Designing a minibinder for a HypC/HybG/HupF family chaperone

The target is a HypC/HybG/HupF family hydrogenase formation chaperone from the Patescibacteria group. Its site combines the N-terminal loop, several strands with neighbouring loops, and a helix near the C-terminus.

Target sequence: MCLATPSKVVKIENDWAVVESLPTGKAGNNHQHRVNLALLKDVKIGDYLLIHDQLAINKVAENEAKQILKLIEDHRKH

Starting binder, 84 residues: SHSSEKKFIKYIIKFIYIIIRKAVRNKGISKEIKKLIKRTIRDQAEMLSGASDDVKDFLRKVVELVDDDDFEEALKEVKKFLAQ

Co-folded model of the target and the binder:
């Protein structure tokens, strides 16, 4: 796993969240997986998180999540 | 572009800063979570393997400190780099 990417919380299970990846430029491939919430507090369904592998790192606003995704996409293209 | 690459580098370093700061502030991190933090920092630093020598040297030092569980010293190094 290379980049910390923004994902949206779709379910919360104690110290874990199920998150859904944000859409990329490719045909609608929104994967879900579980991430640990040990570093965060007050996570709610619908929140946007920066994640890496199985670890949630930071909460971000929706507009910030979109800006981060664009930055990642711009870097990948080059 | 050159500007896009600088933004990407800054984003990665800020991300590393956030992780290290949270590790310093959260004294109850389990051994398993600490292991994930170390792997995350190493993976992010490797994203910048094509950066300038000063960025690579900085990242190597940060990774070494984190691997040795010296998160407070790692935090000092990241803060110093970002203040430049």
């Amino acid at each position: 796993m290379c980049l910390a990417t923004p994902s949206k919380v779709v379910k919360i299970e104690n110290d874990w969240a199920v998150v859904e990846s944000l859409p990329t430029g490719k045909a609608g491939n929104n994967h879900q997986h579980r991430v640990n919430l040990a570093l965060l507090k007050d996570v709610k369904i619908g929140d946007y998180l920066l994640i890496h592998d199985q670890l949630a790192i930071n909460k971000v606003a929706e507009n910030e999540a979109k800006q981060i995704l664009k930055l990642i996409e711009d870097h990948r293209k080059h | 572009s050159h500007s896009s690459e600088k933004k990407f580098i800054k984003y990665i370093i800020k991300f590393i800063y956030i992780i290290i700061r949270k590790a310093v502030r959260n004294k109850g991190i389990s051994k398993e979570i600490k292991k994930l933090i170390k792997r995350t920092i190493r993976d992010q630093a490797e994203m910048l393997s094509g950066a300038s020598d000063d960025v690579k040297d900085f990242l190597r030092k940060v990774v070494e400190l984190v691997d040795d569980d010296d998160f407070e010293e790692a935090l000092k190094e990241v803060k110093k780099f970002l203040a430049q």

The binder's first helix runs along target Leu3, Leu50, Ile57 and the helical residues Ile68, Leu71 and His75. Its second helix lies against target Ala38, Leu39, His52, Asp53 and the N-terminus. Each round mutates the best binder so far, called the parent. All structures and binding effects here are computed, and experiments would be needed to confirm them.

Round 1. I33A ranks about level with the parent. Binder Ile33, in the second helix, rests on target Asn36 and Ala38, which alanine hardly reaches. Nearby, binder Leu36 picks up target Asn36 and Gln54, perhaps compensating, while the first helix loses some contacts, including Glu5's hydrogen bond to target His75. The parent stays.

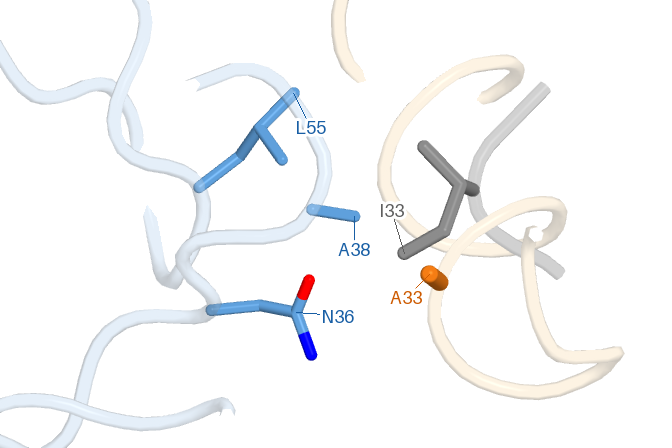
I33A beside target Asn36, Ala38 and Leu55, with the old side chain gray, the new one orange and target residues blue. The close-ups each come from a single predicted structure, whose polar contacts are dashed; the discussion ignores those that don't recur across predictions.

Round 2. Together, E5A, I19M and D43S underperform in silico. In the first helix, Ala5 gives up the hydrogen bond to target His75, while Met19 meets target Ile57 as isoleucine did. In the second, Ser43 touches target Met1 but loses aspartate's packing and hydrogen bond with His52. Since the His75 bond vanished harmlessly in round 1, the His52 loss is the likelier cause, though no mutation is isolated. None is kept.

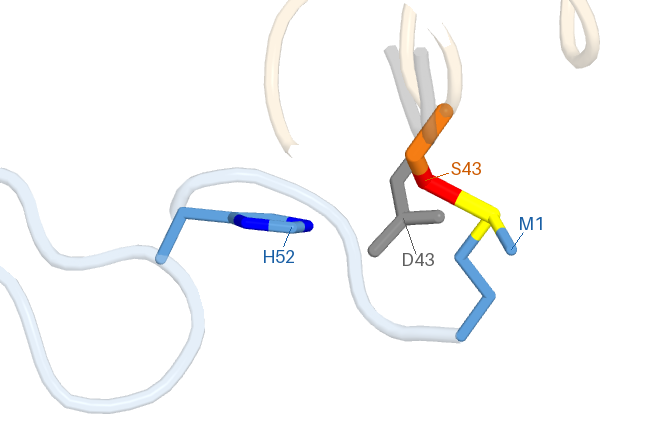
D43S with target Met1 and His52.

Round 3. With E5Y, F8D and I12T, all in the first helix, the binder underperforms by a wide margin and cannot be placed reliably on the target. In the parent, Glu5 hydrogen-bonds to target His75, Phe8 nestles among Leu3, Leu71 and His75, and Ile12 grazes Leu3. Putting a charged aspartate into Phe8's largely nonpolar surroundings is a plausible culprit, but the other mutations may contribute. All are discarded.

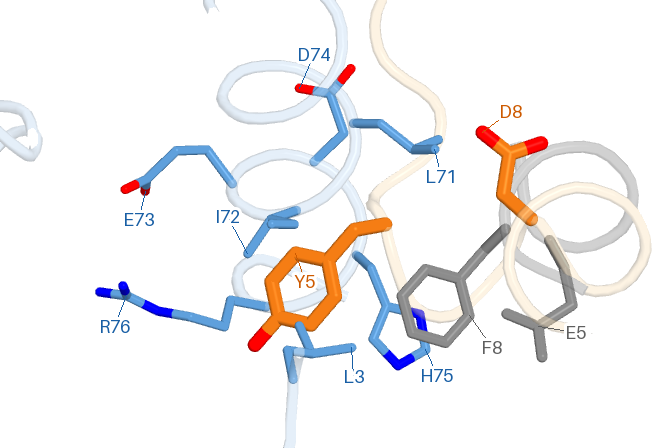
F8D and E5Y, with the variant laid onto the parent's pose, near target Leu3, Leu71 and His75.

Round 4. I37M outperforms the parent in silico and is carried forward. Both side chains pack from the second helix against target Leu39, and binder Gln44 actually loses its hydrogen bond to the target's Cys2 backbone. The contacts do not explain the gain.

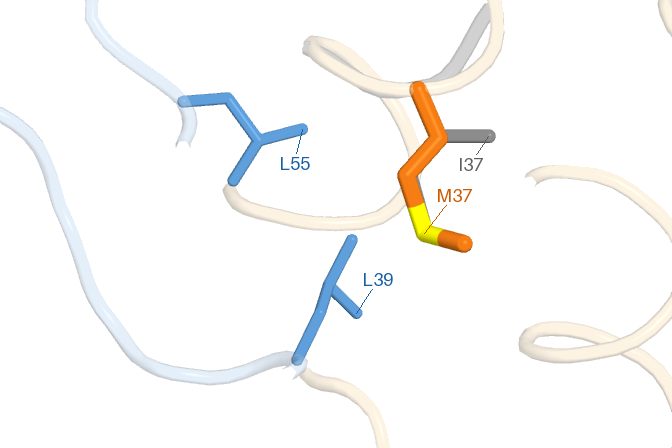
I37M with target Leu39 and Leu55.

Round 5. D43E makes little difference. Glutamate keeps the packing and hydrogen bond with target His52, though not the contact with Met1. Binder Phe15 also reaches His52, and Gln44 regains its bond to Cys2. Either acid seems a suitable partner for the histidine, and Asp43 remains.

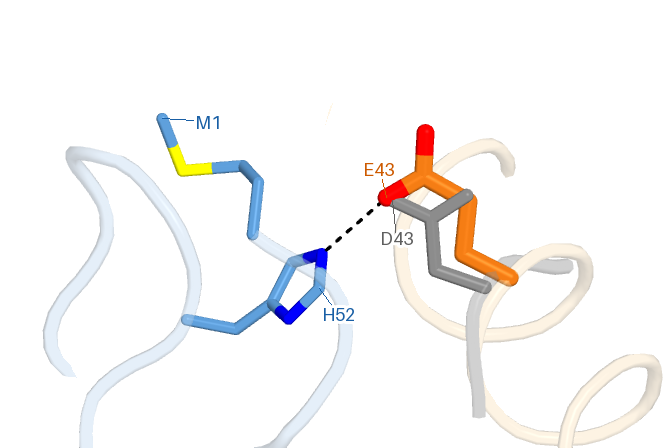
D43E with target Met1 and His52.

Round 6. K22M underperforms badly in silico. In the parent, Lys22 of the first helix lies against target Leu39 and hydrogen-bonds to its backbone. Methionine keeps that packing and adds Ile57, but has no amino group to offer a carbonyl. The position may need a charged, polar tip more than extra hydrophobic contact, and lysine stays.

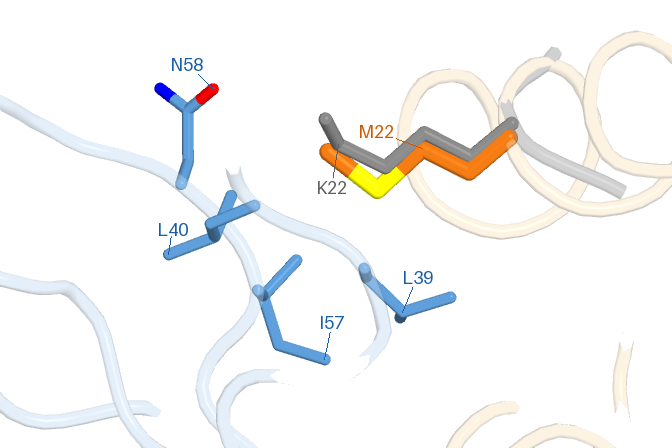
K22M with target Leu39, Leu40, Ile57 and Asn58.

Round 7. K22W also falls far below the parent, and this time no dependable binding pose emerges. Tryptophan replaces the slender, charged chain that reached the target's Leu39 backbone with a rigid ring system. Bulk may add to the problem, but the loss of lysine's amino group is what both substitutions share. The mutation is dropped.

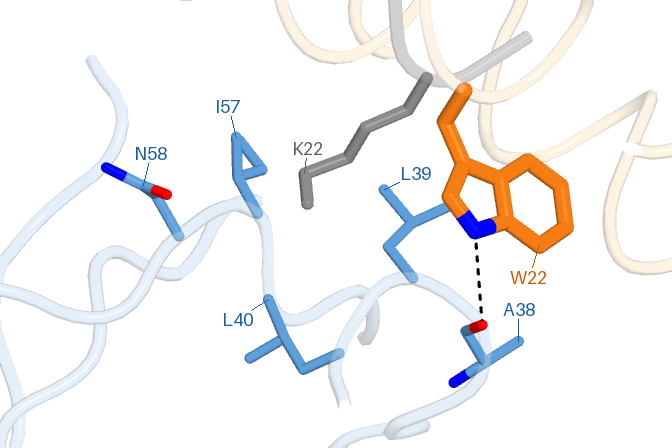
K22W with target Ala38, Leu39, Leu40, Ile57 and Asn58.

Round 8. The combination of S4L, Y11F and M47W outperforms in silico and becomes the parent. In the first helix, Ser4 only brushed target Leu71 and Asp74, whereas Leu4 packs against Asp74 and His78. Phe11 keeps tyrosine's contacts with target Ile68 and Leu71 but loses the hydrogen bond to the Ala4 backbone. In the second helix, Trp47 covers target Leu3 as methionine did. Binder Gln44 now bonds to the backbone of both Cys2 and Ala4, while Glu5 lets go of His75. Broader nonpolar packing and a better-seated glutamine could explain the gain, but the credit cannot be divided.

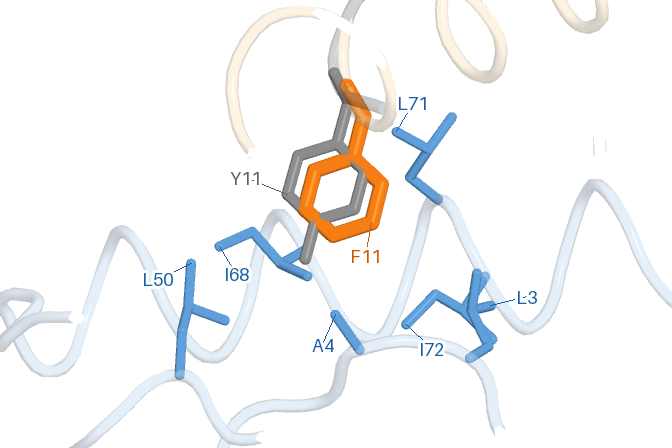
Y11F among target Leu3, Ala4, Leu50, Ile68, Leu71 and Ile72.

Round 9. F15T outperforms the parent in silico and is adopted. Phe15, midway along the first helix, touched target Ala4, Leu50, His52 and Ile57; the smaller threonine keeps only Leu50 and Ile57. Meanwhile, binder Phe11 gains target Leu3, Lys22 adds a hydrogen bond to the Ile57 backbone, and Ile33 shifts from Leu39 to Asn36. Removing the ring may let the helix settle more comfortably against the strands.

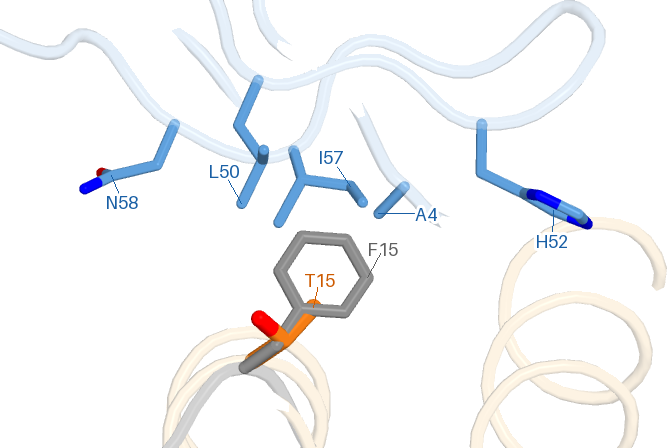
F15T with target Ala4, Leu50, His52, Ile57 and Asn58.

Round 10. M37V leaves the ranking about where it was, so Met37 stays. Valine still meets target Leu39, suggesting that methionine's length is not required in this parent. Binder Lys22 loses its backbone hydrogen bonds but gains packing with target Asn58, and the second helix adds contacts with Gln54 and Leu55. Lost hydrogen bonds alone may therefore not account for rounds 6 and 7.

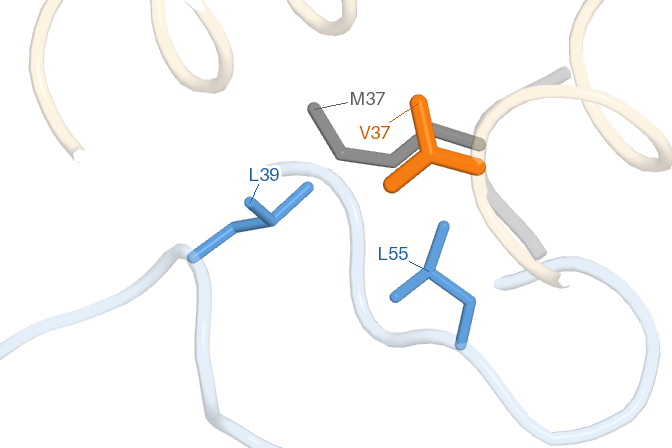
M37V with target Leu39 and Leu55.

Round 11. L36M performs much like the parent and is not kept. From the second helix, methionine preserves leucine's contact with target Leu55 and extends to Gln54, while binder Thr15 slips away from Ile57. Either nonpolar chain appears adequate here.

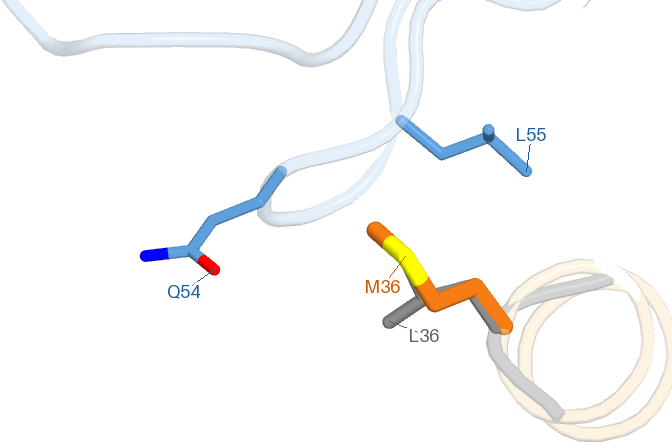
L36M with target Gln54 and Leu55.

Round 12. K7E, F11H and Q44M jointly underperform in silico. Glu7, in the first helix, packs against target Leu71, which lysine scarcely touched. His11 hydrogen-bonds to the target's Ala4 backbone and retains Leu50, Ile68 and Leu71, but loses Leu3. Met44 still touches Ala4, yet loses Leu3 and glutamine's bonds to the Cys2 and Ala4 backbone. Binder Glu5 regains target His75. A looser hold on the N-terminal loop, or a polar ring among aliphatic side chains, could be responsible. The parent is unchanged.

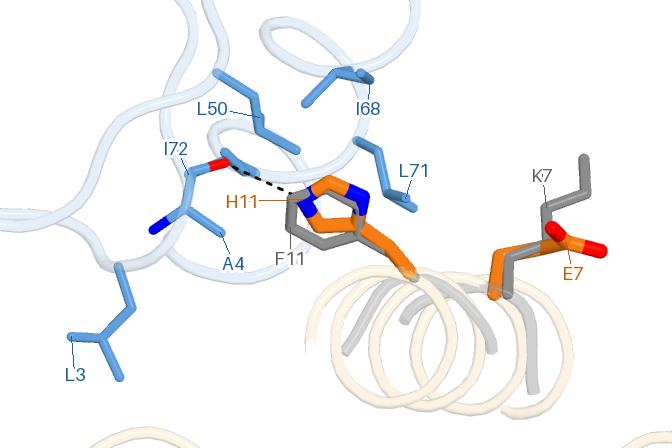
F11H and K7E with target Leu3, Ala4, Leu50, Ile68, Leu71 and Ile72.

Round 13. K7R is essentially neutral. Arginine keeps the positive charge and lies against target Leu71 more fully than lysine, but this peripheral contact seems to add little. Lys7 is retained.

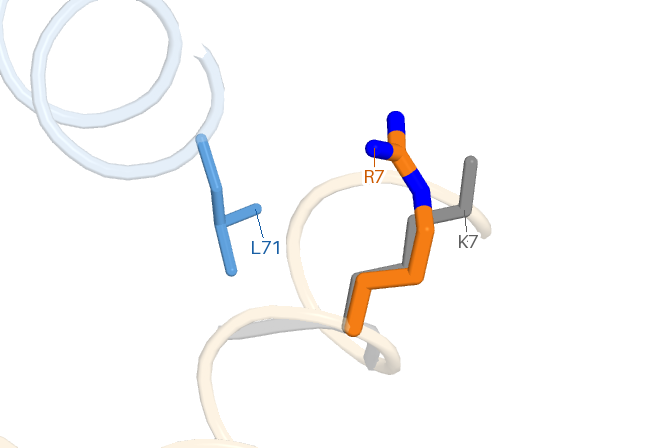
K7R with target Leu71.

Round 14. For N26T, the result is again on a par with the parent. Asn26, in the loop between the binder's first and second helices, has no persistent partner, and threonine only skims target Ala38. Binder Ile18 gains target Ile57 as Thr15 and Lys22 lose their contacts with it. The position looks marginal to the interface, and asparagine stays.

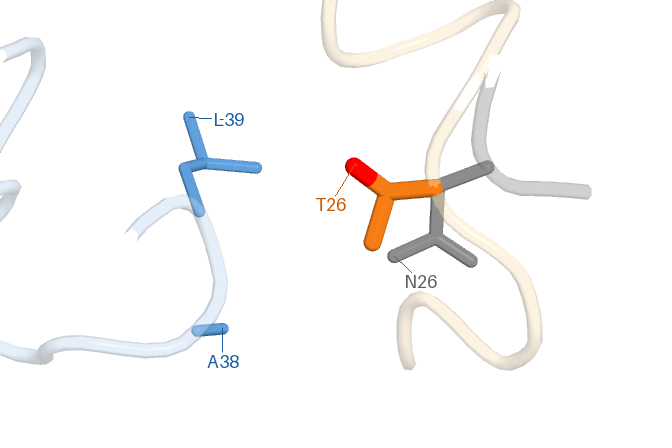
N26T with target Ala38 and Leu39.

Round 15. I18T brings no clear change and is set aside. Threonine, in the first helix, keeps isoleucine's contact with target Asn58 and also touches Ile57. A smaller, partly polar side chain is apparently acceptable beside the polar asparagine.

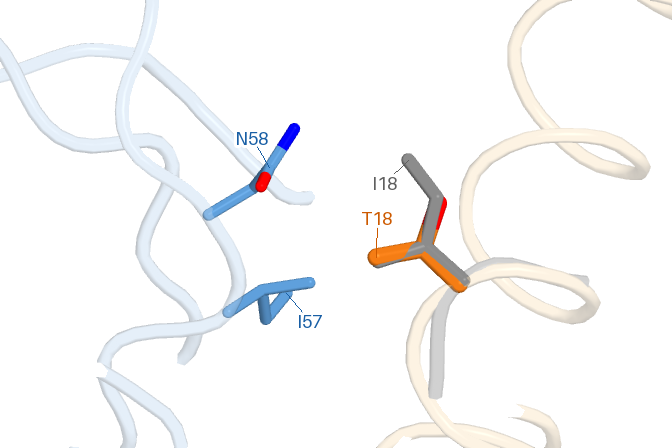
I18T with target Ile57 and Asn58.

Round 16. R39Q ranks alongside the parent. Arg39, in the second helix, forms a salt bridge with target Asp53, whereas glutamine finds no lasting partner; binder Thr15 also loses Ile57. The ion pair seems to contribute little, perhaps because water competes for it. Arg39 remains.

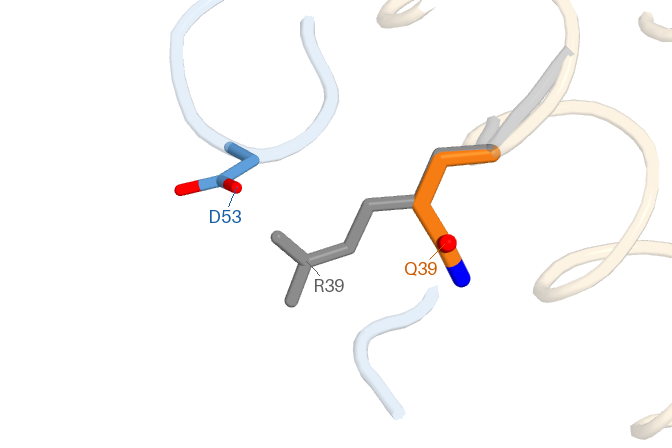
R39Q with target Asp53.

Round 17. R21D, I33V and M37V together roughly match the parent and are not adopted. Position 21, in the first helix, has no regular target contact with either charge. Val33 keeps target Ala38 but loses Asn36, and Val37 stays against Leu39. Binder Lys22 again trades its backbone bonds for packing, here on Ile57 and Asn58, while Thr40 gains target Leu55 and Thr15 loses Leu50. This end of the interface appears to tolerate smaller nonpolar side chains.

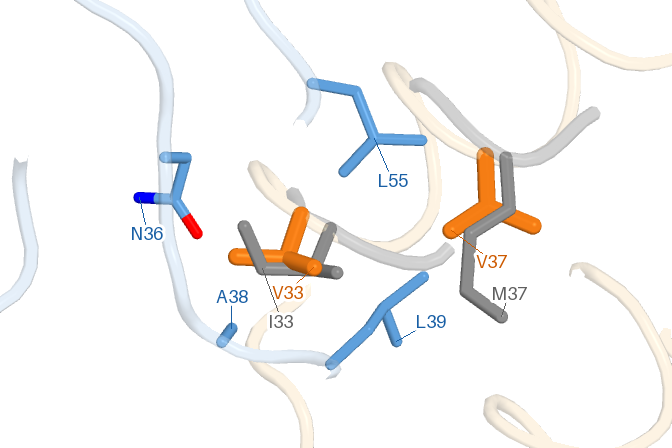
I33V and M37V with target Asn36, Ala38, Leu39 and Leu55.

The best design overall comes from round 9 and carries S4L, Y11F, F15T, I37M and M47W. It far outperforms the starting binder in silico, and its interface is predicted with confidence.

Final sequence: SHSLEKKFIKFIIKTIYIIIRKAVRNKGISKEIKKLMKRTIRDQAEWLSGASDDVKDFLRKVVELVDDDDFEEALKEVKKFLAQ

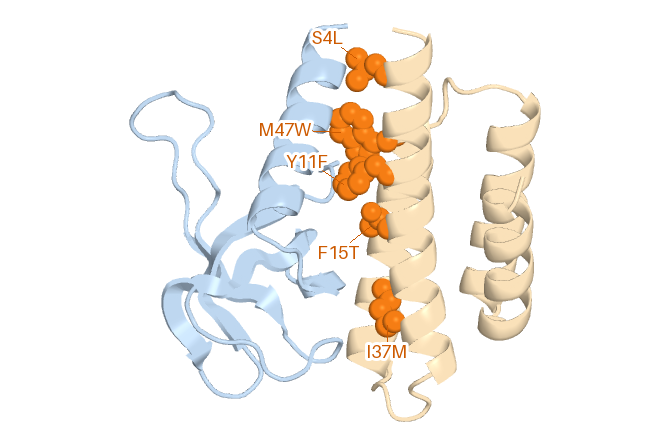
The final complex, with the target pale blue, the binder pale orange and side chains that differ from the start as orange spheres.

The predictions favor nonpolar cover for target Leu3 and the helical face bearing Ile68, Leu71 and His75. Binder Phe8 and Phe11 supply it, flanked by Leu4 and Trp47, although these positions were changed only in combinations. Over target Leu50 and Ile57, they prefer a small threonine to phenylalanine at binder position 15. Against target Leu39, position 37 suits methionine, which beats isoleucine, with valine doing about as well in the later parent.

Among polar residues, the clearest predicted preference is lysine at binder position 22, beside the target's Leu39 and Ile57 backbone. More tentatively, the predictions favor an acid at 43 for target His52 and glutamine at 44 for the N-terminal backbone. Positions 7, 18, 21, 26, 33, 36 and 39 tolerate at least some substitution, and the bonds to target His75 and Asp53 look dispensable. Methionine or tryptophan at 22 is best avoided, and the combined mutations counsel caution over charge at 8, histidine at 11, and removing the hydrogen-bonding partners for the target at 43 and 44.